The target is a Sphingomonas protein containing an RNA polymerase sigma factor 70 region 4 type 2 domain.

Target sequence: MDSVMNRDDIAARYRAAFQALPARTRTVFWLHCMLGRKISVVAQELTIPTVEVEDHLAAALVAIGSALDAQAVDAPVGE

Starting antibody Fv, with heavy (HC) and light (LC) chains each numbered sequentially: VH: EVQLVESGGGLVQPGGSLRLSCAASGYTFSYDVIHWVRQAPGKGLEWIGGILADSGVAIFSPKFKGRFTISADTSKNTAYLQMNSLRAEDTAVYYCARQDPLLPLDYWGQGTLVTVSS VL: DIQMTQSPSSLSASVGDRVTITCRASSSDIDSEVHWYQQKPGKAPKLLIYSDTTLQSGVPSRFSGSRSGTDFTLTISSLQPEDFATYYCQQNGNGITFGQGTKVEIK

This is the structural model for those sequences.
């Protein structure tokens, strides 16, 4: 049966995945996802095109999603 | 255990400068976000700015841009707040806090007092 | 542009009372989540609730959070002597924004 991670385990895995991001990708995730800055503002702050910000965000979400799925596969959790 | 310890506070005259330190222990600081938040006596919390340690990218509340700078030295697990052109209104307890990607400011230091007085 | 307005700015209550603190966002951008901190005199703030409703590990179940539109509420179901503190809400947007605080005093 599919395992259900508790909130502390999810937070720890999310933090590990964030820390494993490439440096620029991590910076874009911080400014947009964690601080709530709009993509256009992030692009101005980092002096990069908006399409590059979007590419970093997509990469971050894929990497984090993959890390959470991989870690959950063999971790049964009682309910 | 994750700990954050601020240091470097003290008495300084108006127009002076002061450098605060936020030393992290119990974890690897390099990939972390550290924020500086201050609290004047009897007042609320005021965000100053933050830094992603390994990137060196710092952001600031517009109020503090130009007078304060934030830096990090990952080899020492330490973030810094450089304060210049200090005024009496900068008198406060200064905290550093870690921003988690899921749990916002989950660890705080105990604060260091800065008093700006003639 | 987000401002967080807390109400009340202070209150007095007895042990066992139900206490409610409200935080209202000034912007119609209501997708941002709200976090709550407790601060006791002479101590650093402590995270209580994150993402509107989720209790931080080790926080007693008498604390709860809720959301209705741009109004965010922290409730203490039965006030205890150790709950004497100031409470802050926080939201992100163009950085970090704190409410001005609510001081809870015990009668």

All structures and binding effects described here are model predictions, and none is an experimental finding.

Round 1 changes HC serine 55 to glycine, and the modelled interaction gets weaker. Both residues only graze target Thr27, but elsewhere LC Gly93 loses its backbone hydrogen bonds to target Leu35 and Arg37. Glycine may loosen CDR-H2 and shift the pose, though the local contacts do not explain the result.

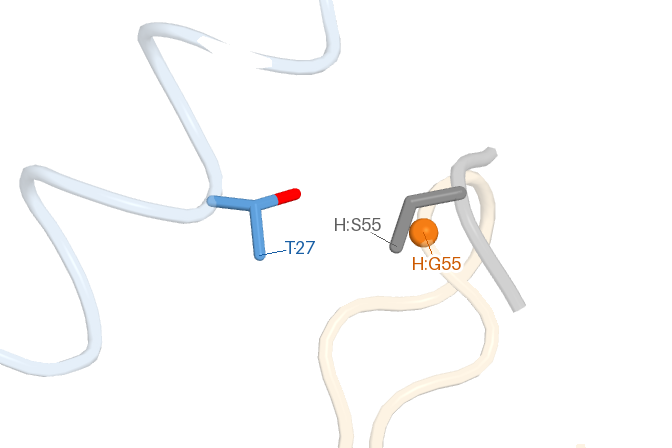
HC serine 55 to glycine beside target Thr27, with the old side chain gray, the new one orange and the target's residues blue. Each close-up shows one of several predicted models, with close polar atoms joined by dashes; a bond that most other predictions lack is treated as absent in the text.

Round 2 changes HC arginine 98 to leucine, which comes out far behind in the prediction. Arg98 sits near target Arg15, so removing it relieves a like-charge pairing, and HC Asp106 gains a salt bridge to that arginine. However, Leu98 makes no lasting contact, and LC Asn92 and Gly93 lose contacts around target Leu35. An arginine at the base of CDR-H3 often supports the loop, which may matter more here than the repulsion.

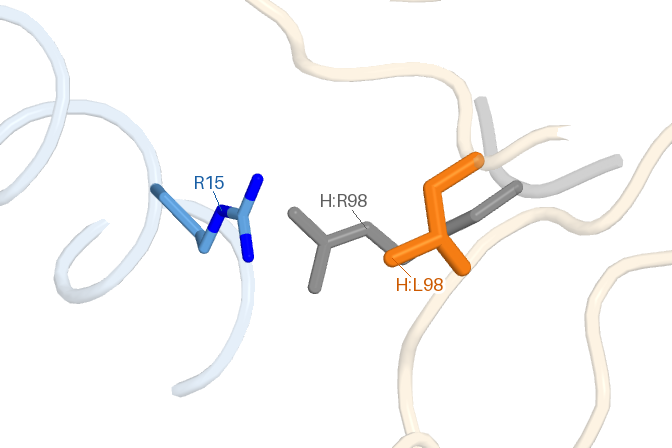
HC arginine 98 to leucine, with target Arg15.

Round 3 combines HC tyrosine 31 to isoleucine, HC isoleucine 51 to leucine and LC serine 57 to proline. By the model, the design is about as likely to bind as the parent, which stays. HC Ile31 rests against target Gln19 and Arg26 as the tyrosine does, suggesting that the ring is dispensable. The other two positions remain at the fringes of target Trp30 and Asp8, respectively.

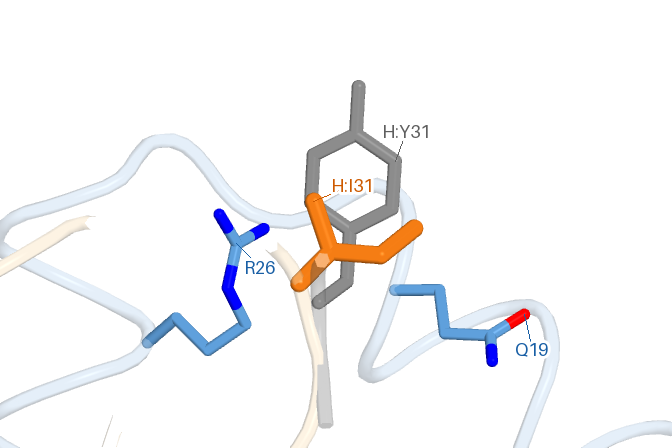
HC tyrosine 31 to isoleucine, with target Gln19 and Arg26.

In round 4, HC leucine 102 to isoleucine leaves the modelled interaction essentially unchanged. This CDR-H3 residue keeps its contact with target Ala11 and adds Tyr14, while HC Asp106 pairs with target Arg15. Either hydrophobic shape seems to fit, and the extra contacts bring no clear advantage. The parent keeps its leucine.

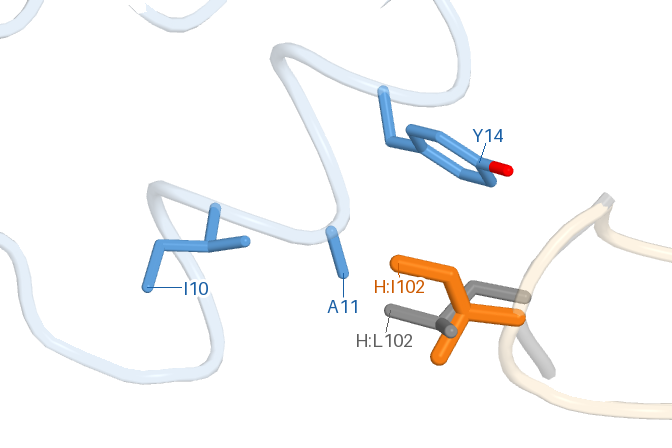
HC leucine 102 to isoleucine, with target Ile10, Ala11 and Tyr14.

Round 5 brings together HC tyrosine 31 to aspartate, HC glutamine 99 to isoleucine and LC asparagine 92 to tyrosine. The result is much less likely to bind, by the model. HC Asp31 gains a salt bridge to target Arg26, but HC Ile99 cannot reproduce the glutamine's hydrogen bonds to target Trp30 and the Met34 backbone. LC Tyr92 also gives up a hydrogen bond to that backbone, and HC Pro101 leaves target Tyr14, Arg15 and Phe18. Losing the amides is a plausible cause, although their effects are not isolated.

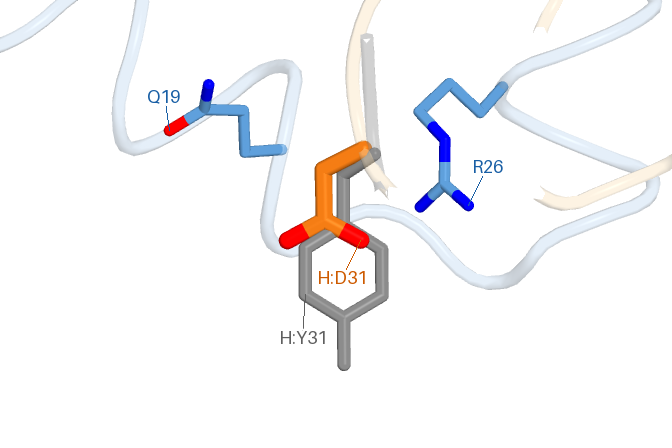
HC tyrosine 31 to aspartate, with target Gln19 and Arg26.

Round 6 changes LC asparagine 94 to lysine and comes out behind in the prediction. The asparagine lies lightly against target Leu35, Arg37 and Val41, whereas the lysine only brushes Leu35. LC Gly93 loses its backbone hydrogen bonds, and LC Asn92 its packing on target Leu35. A positive charge near target Arg37 may push CDR-L3 away.

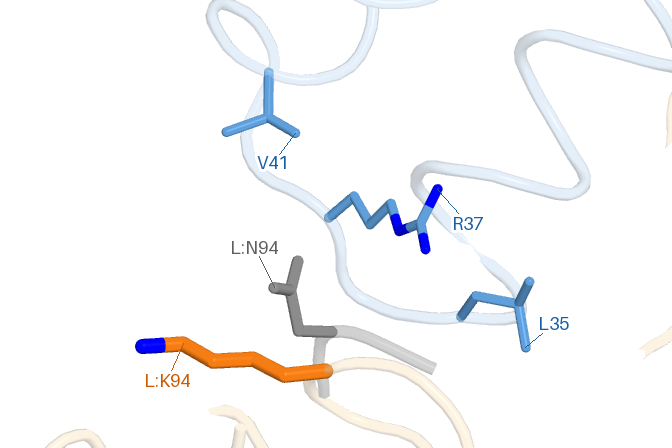
LC asparagine 94 to lysine, with target Leu35, Arg37 and Val41.

Round 7 takes HC tyrosine 31 to aspartate alone, and the modelled interaction weakens. The aspartate still packs against target Gln19 and Arg26 and adds a salt bridge to the latter, so the contacts do not account for the decline. Perhaps the bridge fails to repay the cost of stripping water from a carboxylate.

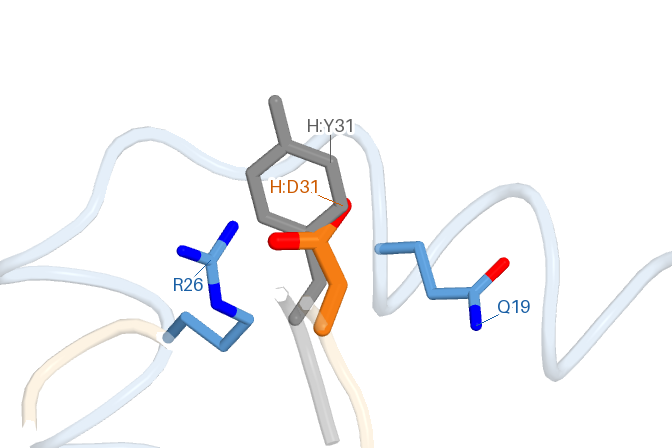
HC tyrosine 31 to aspartate, shown beside target Gln19 and Arg26.

Round 8 makes three substitutions: HC aspartate 32 to glutamine, HC glutamine 99 to tryptophan and LC glycine 95 to tryptophan. Together they fall far behind the parent in the prediction. HC position 32 loses its hydrogen bond to target Gln19. HC Trp99 lies against target Met34 and Leu35 without the glutamine's hydrogen bonds, and LC Trp95 rests on target Arg37. As in round 5, bulk seems a poor trade for well-placed polar groups, but no single substitution can be blamed.

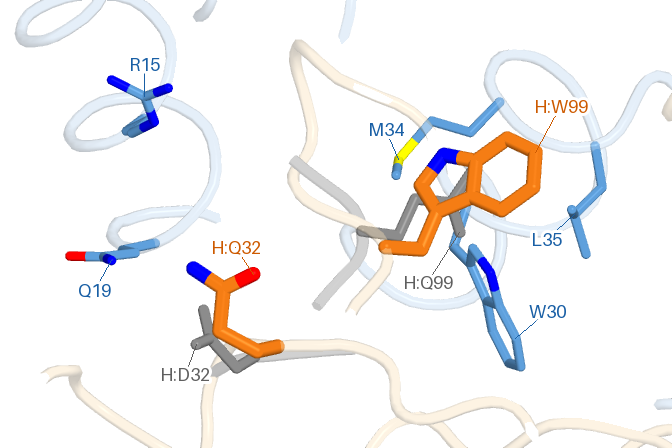
HC glutamine 99 to tryptophan and HC aspartate 32 to glutamine, with target Arg15, Gln19, Trp30, Met34 and Leu35.

With HC aspartate 100 to phenylalanine in round 9, the modelled interaction gets much weaker. A salt bridge to target Arg15 gives way to packing on Ala11 and Arg15, and HC Val57 slips off target Trp30. The aspartate probably matters because it offsets positive charge where HC Arg98 and target Arg15 approach each other, which a neutral ring cannot do.

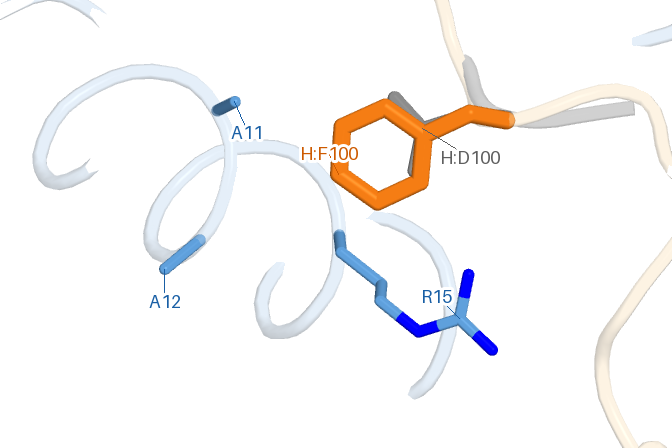
HC aspartate 100 to phenylalanine, with target Ala11, Ala12 and Arg15.

Round 10 combines HC phenylalanine 29 to isoleucine, HC serine 30 to threonine and HC alanine 53 to proline. This design is more likely to bind, by the model, and becomes the parent. None of these positions holds a steady contact with the target, before or after. Yet HC Ser55 now hydrogen bonds to target Thr27, and HC Leu102 reaches target Tyr14. The substitutions may settle CDR-H1 and CDR-H2 into more suitable shapes, and the credit belongs to the set.

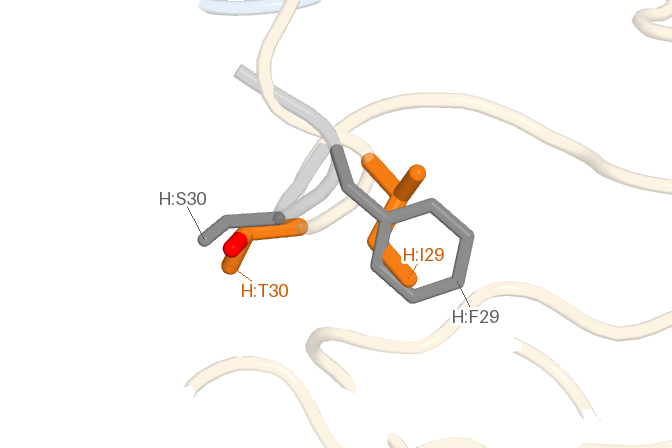
HC phenylalanine 29 to isoleucine and HC serine 30 to threonine, with no target residue near enough to draw.

Round 11 changes HC proline 101 to valine, which comes out behind the new parent in the prediction. Valine keeps the proline's contacts with target Tyr14, Arg15 and Phe18 and adds Phe29 and Met34. Meanwhile, HC Asp32 loses a salt bridge that it makes to target Arg15 in this parent, and HC Val57 leaves target Trp30. Proline's ring may fix the tip of CDR-H3 in a way that extra packing cannot replace.

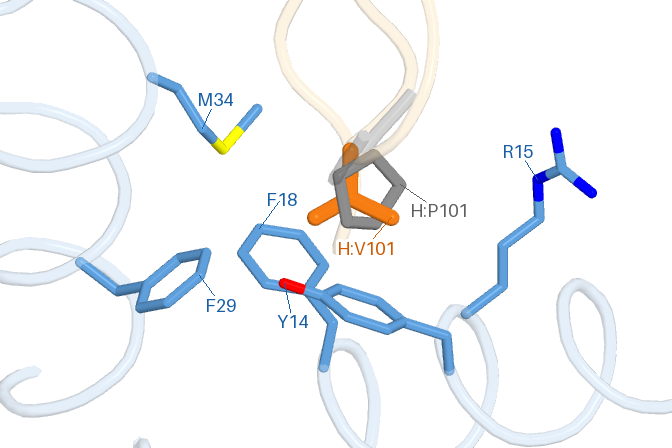
HC proline 101 to valine, with target Tyr14, Arg15, Phe18, Phe29 and Met34.

In round 12, HC glycine 50 to lysine makes binding far less likely, by the model. The glycine lies at the edge of target Trp30, while the lysine variant cannot be placed on the target with confidence. Its contacts are therefore unknown, but there is probably little room here for a long, charged side chain.

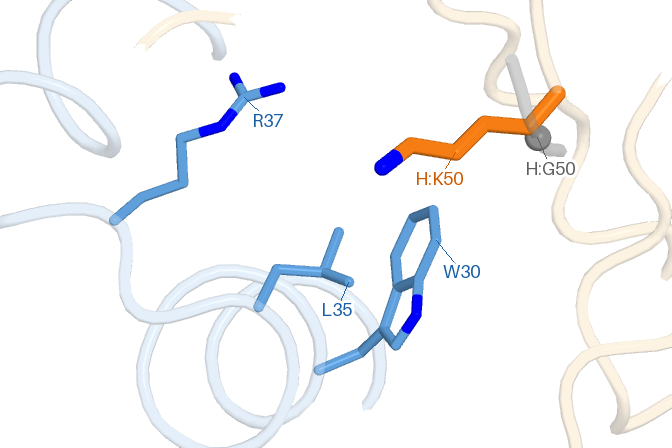
HC glycine 50 to lysine, with target Trp30, Leu35 and Arg37.

Round 13 changes HC isoleucine 51 to leucine alone, and the prediction is roughly level with the parent. Both residues only skim target Trp30, and a new contact between HC Ile59 and target Glu45 makes no evident difference. As round 3 also suggests, either isomer seems to serve. The substitution is not kept.

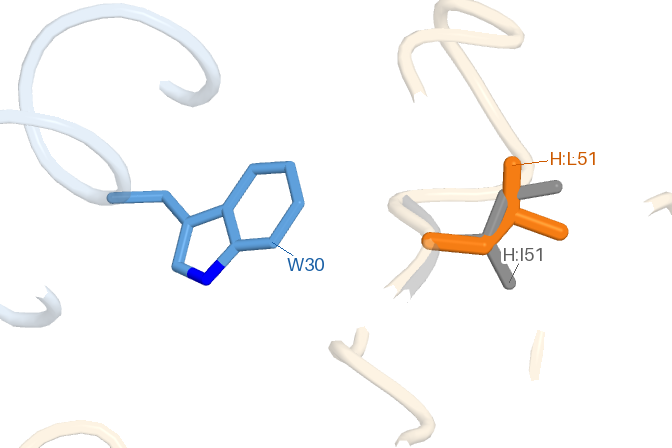
HC isoleucine 51 to leucine, with target Trp30.

Round 14 joins HC valine 33 to threonine, HC leucine 52 to isoleucine and HC leucine 103 to methionine, and the modelled interaction gets weaker. HC Thr33 still meets target Trp30, but brings a hydroxyl to a largely hydrophobic contact. HC Ile52 trades target Arg26 for Leu31, and HC Met103 loses the leucine's packing on target Met34. HC Asp32 also loses its bonds to target Arg15 and Gln19. Any of these changes could contribute.

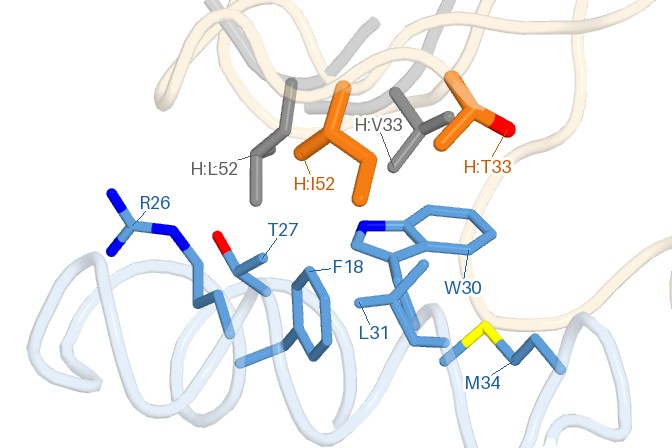
HC leucine 52 to isoleucine and HC valine 33 to threonine, with target Phe18, Arg26, Thr27, Trp30, Leu31 and Met34.

Round 15 changes HC proline 104 to glycine, which comes out ahead in the prediction and becomes the parent. Neither residue is in steady contact with the target. However, HC Leu103 now packs against target Ala11 and LC Asn92 against target Met34, while HC Asp32 loses its salt bridge to target Arg15. Freeing the backbone here may let CDR-H3 seat its neighbouring residues better.

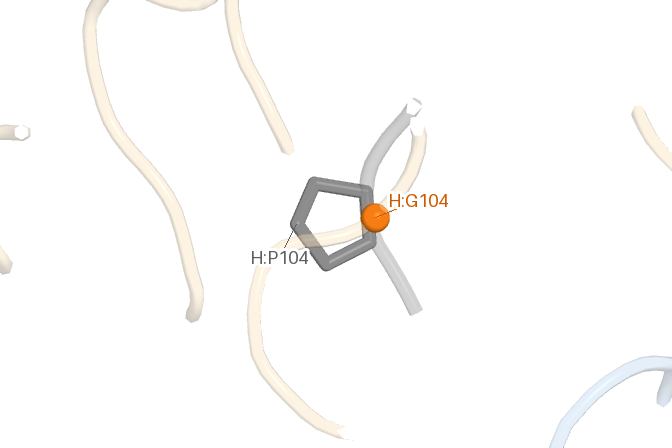
HC proline 104 to glycine, with no target residue near enough to draw.

Round 16 combines HC tyrosine 31 to alanine, LC glycine 93 to asparagine and LC asparagine 94 to aspartate. The modelled interaction stays about the same, and the parent is retained. Even alanine at HC position 31 touches target Gln19 and Arg26. LC Asn93 loses the glycine's backbone hydrogen bond to target Leu35. LC Asp94 replaces the asparagine's hydrogen bond to target Arg37 with a salt bridge and adds a backbone hydrogen bond to target Gly36. These gains and losses may cancel.

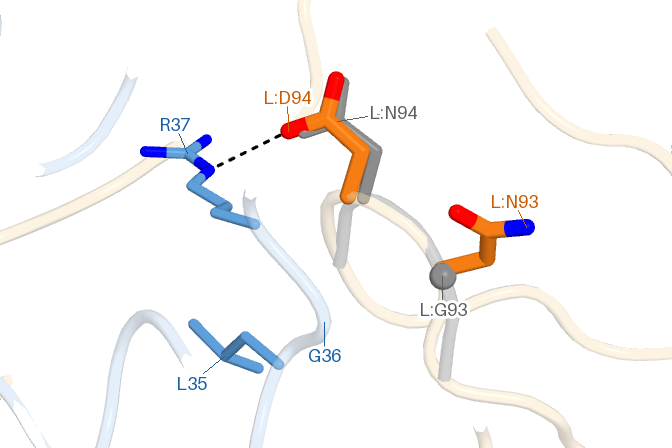
LC asparagine 94 to aspartate and LC glycine 93 to asparagine, with target Leu35, Gly36 and Arg37.

The best design comes from round 15 and carries HC Ile29, Thr30, Pro53 and Gly104. It comes out far ahead of the start in the prediction, with a confidently modelled interface.

Final sequence: VH: EVQLVESGGGLVQPGGSLRLSCAASGYTITYDVIHWVRQAPGKGLEWIGGILPDSGVAIFSPKFKGRFTISADTSKNTAYLQMNSLRAEDTAVYYCARQDPLLGLDYWGQGTLVTVSS VL: DIQMTQSPSSLSASVGDRVTITCRASSSDIDSEVHWYQQKPGKAPKLLIYSDTTLQSGVPSRFSGSRSGTDFTLTISSLQPEDFATYYCQQNGNGITFGQGTKVEIK

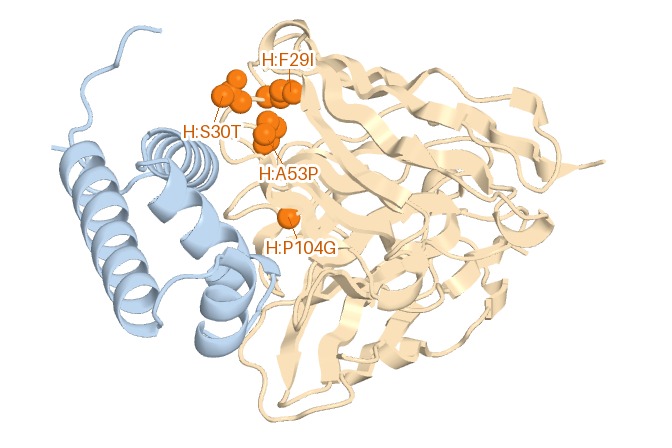
The final complex, with the target pale blue, the binder pale orange and the side chains that differ from the start as orange spheres.

The predictions favor a hydrophobic cover for target Trp30, supplied by HC Val33, Leu52, Val57 and Ile59, with glycine leaving room at HC position 50. They favor HC Pro101 against target Tyr14 and Phe18, and leucine or isoleucine at HC position 102. Around this packing, the best design keeps specific polar partners. The amides of HC Gln99 and LC Asn92 meet the target Met34 backbone, HC Asp100 and Asp54 pair with target Arg15 and Arg26, and HC Asp32 and Ser55 bond to target Gln19 and Thr27. The CDR-L3 backbone holds target Leu35.

The predictions disfavor lysine at HC position 50 or LC position 94, aspartate at HC position 31, leucine in place of HC Arg98, and bulky hydrophobic replacements for the central polar residues. Extra contacts alone are a poor guide. Every retained substitution lies at a position without steady target contact, so the favored approach is to preserve the contacting side chains and tune the loops that present them.